User: What chemical problem does this site on a thioredoxin family protein from Nocardioides humi pose for an antibody Fv?

Target: MSRGVRSATDRDFADLVLGAATPVLVCFHRGAPAADELDVLARDLPWLTCVRIDMDRWPRTAASYRVTEAPTLVLFQRGAPVLTLAAGQQPTLVRRTVEALAPRP

Starting design: VH: EVQLVESGPGLVKPSETLSLTCTVSRFSISRYTWTWIRQPPGKGLEWIGGITSRGNTYYSSWAKSRVTISVDTSKNQFSLKLSSVTAADTAVYYCARDRSDSEDDDDDEELWGQGTLVTVSS VL: DIQMTQSPSSLSASVGDRVTITCQSIKSEYVFGDGWYQQKPGKAPKLLIYETSYLASGVPSRFSGSGSGTDFTLTISSLQPEDFATYYCAGFDLLQRLYTFGQGTKVEIK

The predicted pose of the binder on its target:
Amino acid sequence: MSRGVRSATDRDFADLVLGAATPVLVCFHRGAPAADELDVLARDLPWLTCVRIDMDRWPRTAASYRVTEAPTLVLFQRGAPVLTLAAGQQPTLVRRTVEALAPRP
Amino acid sequence: EVQLVESGPGLVKPSETLSLTCTVSRFSISRYTWTWIRQPPGKGLEWIGGITSRGNTYYSSWAKSRVTISVDTSKNQFSLKLSSVTAADTAVYYCARDRSDSEDDDDDEELWGQGTLVTVSS
Amino acid sequence: DIQMTQSPSSLSASVGDRVTITCQSIKSEYVFGDGWYQQKPGKAPKLLIYETSYLASGVPSRFSGSGSGTDFTLTISSLQPEDFATYYCAGFDLLQRLYTFGQGTKVEIK
């Protein structure tokens, strides 16, 4: 079983996220990933692909989606962003909102 | 030691389909992104398109309507089909393996075949 | 598609010269200069620089890349006899996942 969360770069973002057949939850982060919550979401929502991208190392993807704060979560479906959740959201609200927009198939 | 080898007819008639195969040795084809590039004689490089390890294909805008890139994992090959060729499609065609996209993959070497000339002529 | 405008189209230089080649993207927000390639007659291109400024494996340290925004530069700090070749920049559109080469710069012996 592969790891639950994958790391993207400016070079593979389009293939990994925009080209995905299933919903993709992307975490834009800075520095070392404090991604315990994203790891939990990836385990608990196995139909959901979870991806992180470091905004400092790979700033062009964040800029293209006008993401300025870290962490920011963006849910992608069929190559389009459908939800943005800025930093400071309650974990249970995040989970419920993501499940509502990307339910188990 | 040659790791990527282009093969196919060197002469193609106008309006027909140009078909090339790249045979890959020493690497599993399913693990990488594979690319076709061409160079008309005396001119610059033109990126045609590629197929990623996830099976997604990406094409330059001029190629989108005429090009299909595909993989045959049982033969460890990937291919190019370019339909409705004209003299403007005369070029040396290269296959290549892209550098790894992943931060987790330490194999980031780009590899190129030697190229094969395809001439479009009656 | 993205367009990469490379300049100059050719230049003449002597061994030991500092050589600078530039490449410019027409679209700036989703496109950046990803790589630089060297090609000698009759041979496939060879990657020199990736991700704007990183040296590819086995490439001499006299080669360097830099850039920001739409402007990207390859520099050869002290030209050697084996560096007479044609050089291409490669731009990358991160949203469409498309590459485009510049038209090339031929570096010739003076």

Model: The site mixes opposite charges with exposed nonpolar surface. Acidic D10, D12 and D15 lie near basic R11, R57 and R60, alongside W58 and Y65. A binder must replace the water around those charges with suitable partners while fitting the greasier parts. All structures and outcomes here, whether gains, losses or ties, are computed rather than measured. Numbering is sequential along each chain.

User: What does the first step, heavy-chain N56I/E103K, do?

Model: Computed binding goes down sharply, and the complex cannot be placed reliably. Originally, N56 in CDR-H2 hydrogen-bonds to target D15 and the G19 backbone, while E103 in CDR-H3 meets target T9 and W58. Isoleucine's side chain cannot hydrogen-bond, and lysine reverses a charge near target R57; either could hurt.

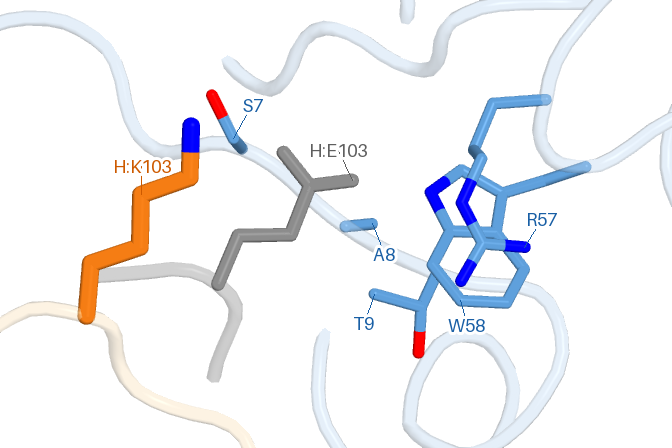
Heavy-chain E103K is overlaid on the earlier pose near target T9, R57 and W58, with the old side chain gray, the new orange and target residues blue. The close-ups each come from a single predicted structure, whose polar contacts are dashed; some don't hold up in repeat predictions, and the text doesn't count them.

User: What about heavy-chain N56R/light-chain G33Y?

Model: Computed binding goes down. R56 forms a salt bridge with target D15 and hydrogen-bonds to the D15 and G19 backbones. Y33 in CDR-L1 only grazes target R60, while neighboring F32 leaves target D10. These contacts do not clearly explain the decline.

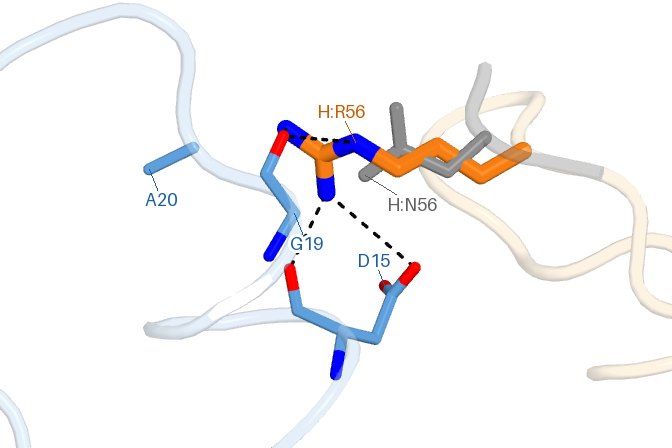
Heavy-chain N56R is shown with target D15 and G19.

User: And heavy-chain E103D/light-chain F92E?

Model: The pair sends computed binding far down. The shorter D103 trades target W58 for a salt bridge with R57. In CDR-L3, position 92 swaps packing against target R11 for a salt bridge. Several aromatic contacts disappear, and the new charge pairs may not repay the cost of shedding water.

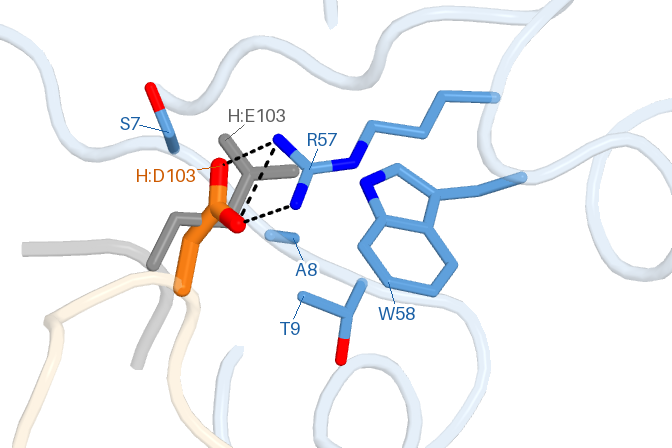
Heavy-chain E103D is shown with target T9, R57 and W58.

User: How does light-chain Y30N/L94F fare?

Model: Computed binding goes up, making this the best design so far, and both mutations carry forward. In CDR-L1, N30 hydrogen-bonds to target S64, where tyrosine only packed. In CDR-L3, F94 extends leucine's contact with target R60 to T61 and S64. A broad ring beside a small polar partner plausibly fits this helix better, though their contributions cannot be separated.

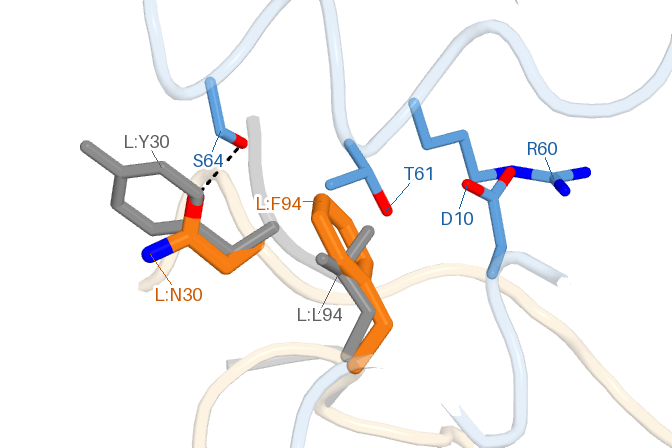
Light-chain Y30N/L94F is shown with target R60, T61 and S64.

User: What happens with heavy-chain N56R/D101I?

Model: Against the best design so far, computed binding goes down. R56 again engages target D15 and G19. In CDR-H3, I101 rests against target W58, giving up aspartate's contacts with T9 and D12. Both N56R variants decline, suggesting that arginine suits this spot less than compact asparagine, although it is never tested alone.

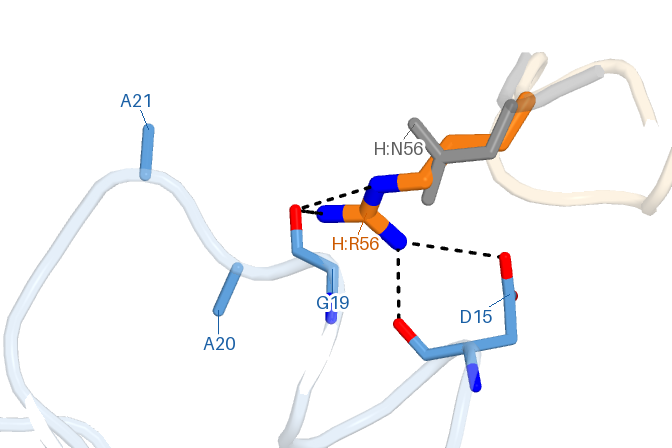
Heavy-chain N56R is shown with target D15, G19 and A20.

User: And heavy-chain R54P/D101N?

Model: There is a large drop in computed binding. R54 in CDR-H2 formed a salt bridge with target D15 and lay against L16; proline merely touches D15. N101 hydrogen-bonds to target R11. Losing the bridge or constraining the loop probably outweighs any relief from removing a positive charge near target R6.

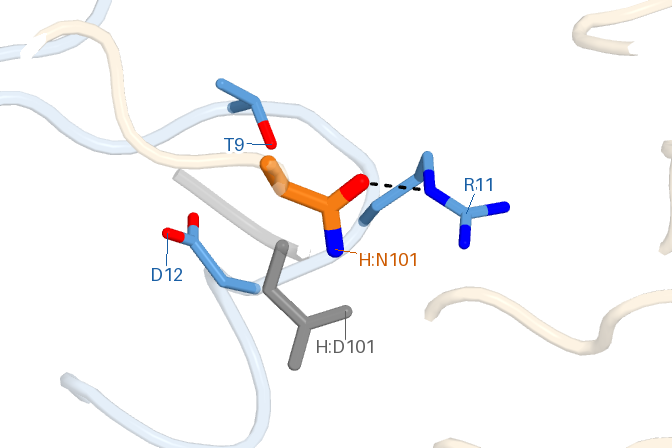
Heavy-chain D101N is shown with target T9, R11 and D12.

User: What comes of heavy-chain T52P/D98E?

Model: Computed binding goes down steeply, leaving no dependable model of the complex. T52 in CDR-H2 hydrogen-bonded to and packed against target D15, whereas D98 in CDR-H3 had no lasting contact. Removing threonine's hydroxyl is the likelier cause, since it partners that carboxylate.

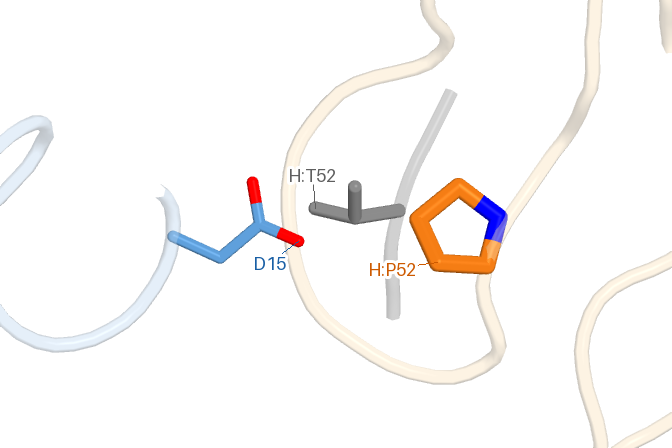
Heavy-chain T52P is shown with target D15.

User: How about heavy-chain D101Y/D108G?

Model: Computed binding is about unchanged, so neither mutation is kept. Y101 leans on target R11 in place of aspartate's contacts with T9 and D12. Position 108, also in CDR-H3, has no steady contact either way. An acid at 101 therefore seems dispensable.

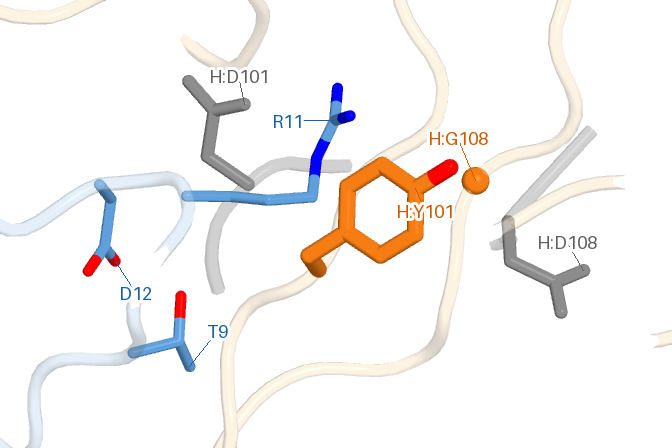
Heavy-chain D101Y/D108G is shown with target T9, R11 and D12.

User: What does heavy-chain T52R/light-chain E51I do?

Model: It brings computed binding down a long way, and the pose becomes uncertain. The mutations remove T52's hydroxyl from target D15 and replace E51 of CDR-L2, which lay against target W58. Arginine could complement D15 in charge, but may be too bulky here.

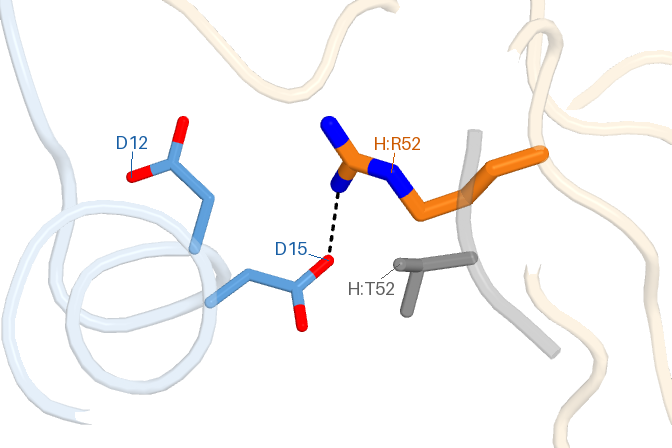
Heavy-chain T52R is shown with target D12 and D15.

User: And heavy-chain Y58F/light-chain F92L?

Model: Computed binding goes down. F58, in CDR-H2, packs against target A14 and D15 but lacks tyrosine's hydrogen bond to D15. L92 still meets target R11, without a flat ring to lay against arginine. Either loss could matter, despite new polar contacts elsewhere.

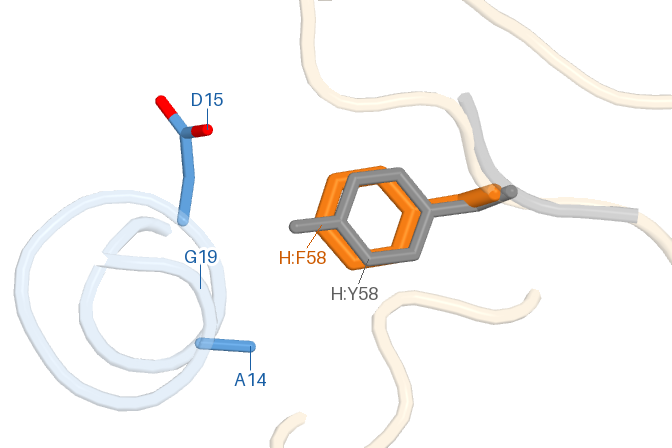
Heavy-chain Y58F is shown with target A14 and D15.

User: What about light-chain F32M/G33P?

Model: Computed binding goes up, and both CDR-L1 mutations join the best design so far. Phenylalanine packed against target R60; flexible methionine reaches both R60 and R11. P33 only brushes R60, so any benefit from it may come from stiffening a loop that held glycine. Neither is tested alone.

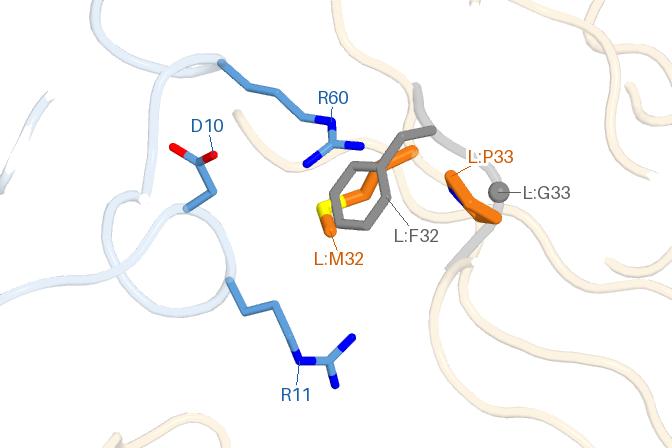
Light-chain F32M/G33P is shown with target R11 and R60.

User: What follows from heavy-chain T52G/light-chain L95F?

Model: Computed binding goes down substantially. G52 hardly reaches target D15, and heavy-chain R54 loses its bridge there, although neighboring S53 gains hydrogen bonds. F95 in CDR-L3 loses leucine's contact with target Y65. Every T52 replacement accompanies a large decline, suggesting that its small polar side chain matters.

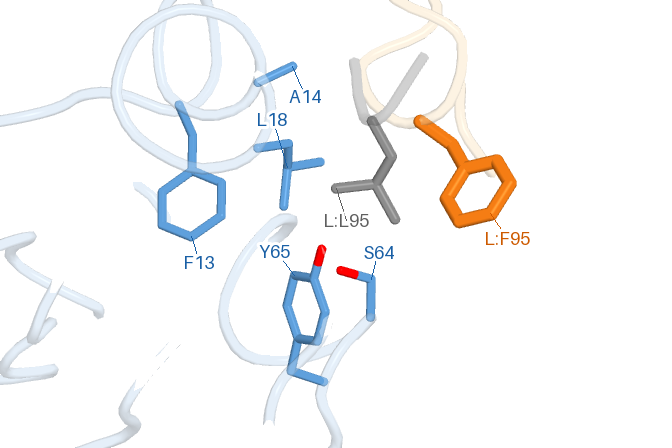
Light-chain L95F is shown with target L18, S64 and Y65.

User: And heavy-chain D108P/light-chain R97Y?

Model: Computed binding holds roughly level. In CDR-L3, Y97 packs against target A14 and D15, which arginine only skimmed, while light-chain M32 loses target R11. P108, like aspartate, makes no steady contact. Neither mutation carries forward.

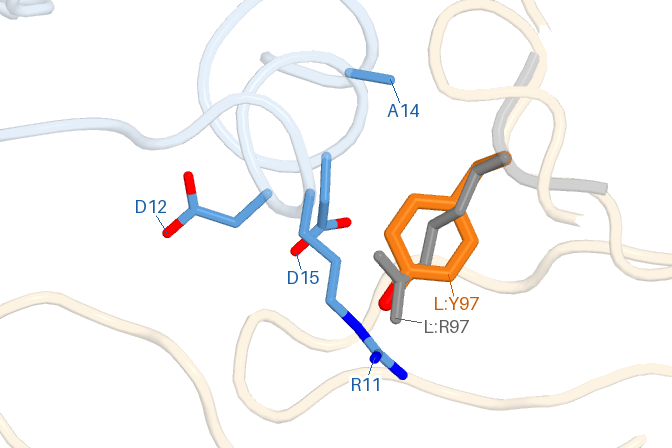
Light-chain R97Y is shown with target R11, A14 and D15.

User: What if the pair is heavy-chain D98E/light-chain R97Y?

Model: Computed binding again barely moves, so the best design so far stands. Y97 makes the same contacts, E98 just reaches target R11, and heavy-chain E103 loses target T9 and R57. This tolerance of D98E points further toward T52P as the cause of the earlier drop.

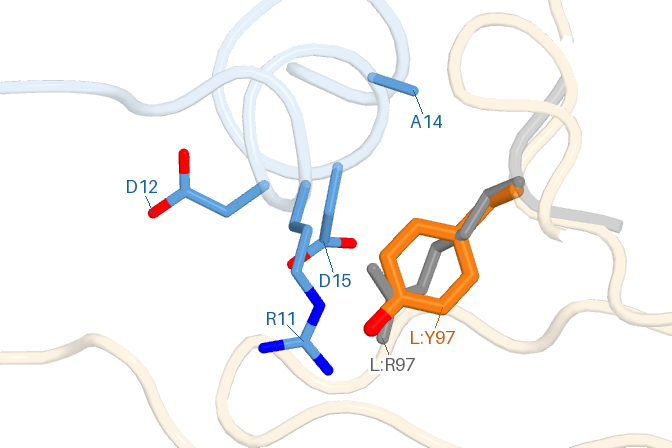
Light-chain R97Y is shown with target R11, A14 and D15.

User: How does light-chain D34Y/F94W fare?

Model: Computed binding goes down. D34 in CDR-L1 formed a salt bridge with target R11, which tyrosine scarcely contacts. W94 keeps the packing against target R60 and adds a hydrogen bond to S64. The lost bridge is a plausible cause, though tryptophan's bulk may contribute.

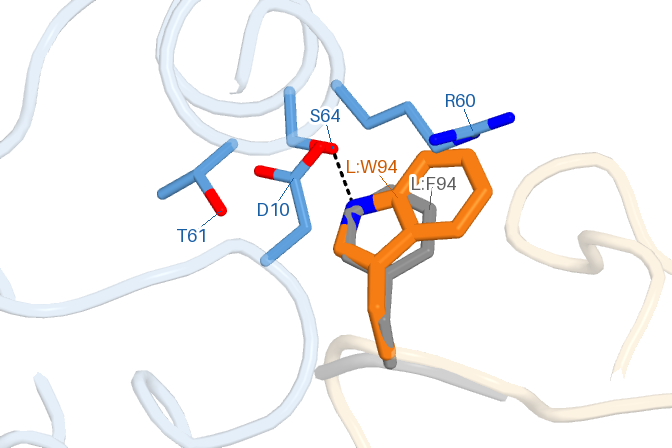
Light-chain F94W is shown with target R60 and S64.

User: Which design is best overall?

Model: The one carrying light-chain Y30N/F32M/G33P/L94F, with the heavy chain unchanged. Its computed binding is far above the start, and its interface is confidently predicted.

Final design: VH: EVQLVESGPGLVKPSETLSLTCTVSRFSISRYTWTWIRQPPGKGLEWIGGITSRGNTYYSSWAKSRVTISVDTSKNQFSLKLSSVTAADTAVYYCARDRSDSEDDDDDEELWGQGTLVTVSS VL: DIQMTQSPSSLSASVGDRVTITCQSIKSENVMPDGWYQQKPGKAPKLLIYETSYLASGVPSRFSGSGSGTDFTLTISSLQPEDFATYYCAGFDFLQRLYTFGQGTKVEIK

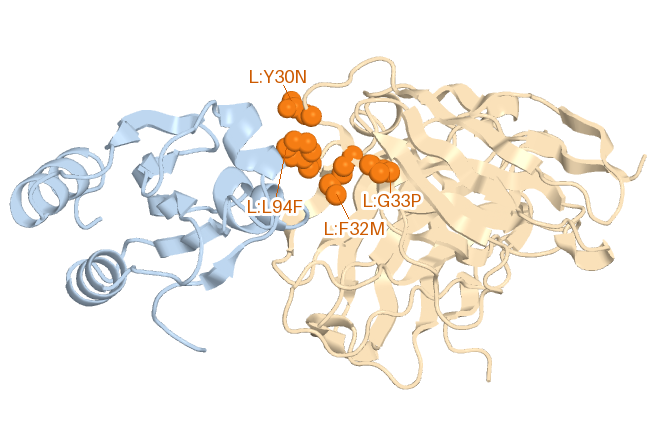
The whole final complex shows the target in pale blue, the binder in pale orange and the changed side chains as orange spheres.

User: What does this target want from a binder?

Model: The predictions favor surrounding target D15 with hydrogen-bond donors: heavy-chain T52, N56 and Y58, plus positively charged R54. Around target R11 and R60, they favor light-chain M32, F92 and F94 for packing, with P33 in the loop and acidic D34 pairing with R11. Small polar light-chain N30 suits target S64, light-chain L95 meets Y65, and heavy-chain E103 spans T9, R57 and W58.

Heavy-chain 101 and 108 and light-chain 97 appear more forgiving. Because the mutations come in pairs, individual preferences remain inferences. The predictions argue against removing donors around target D15, putting bulky arginine at heavy-chain 52 or 56, and trading aromatic packing for extra salt bridges.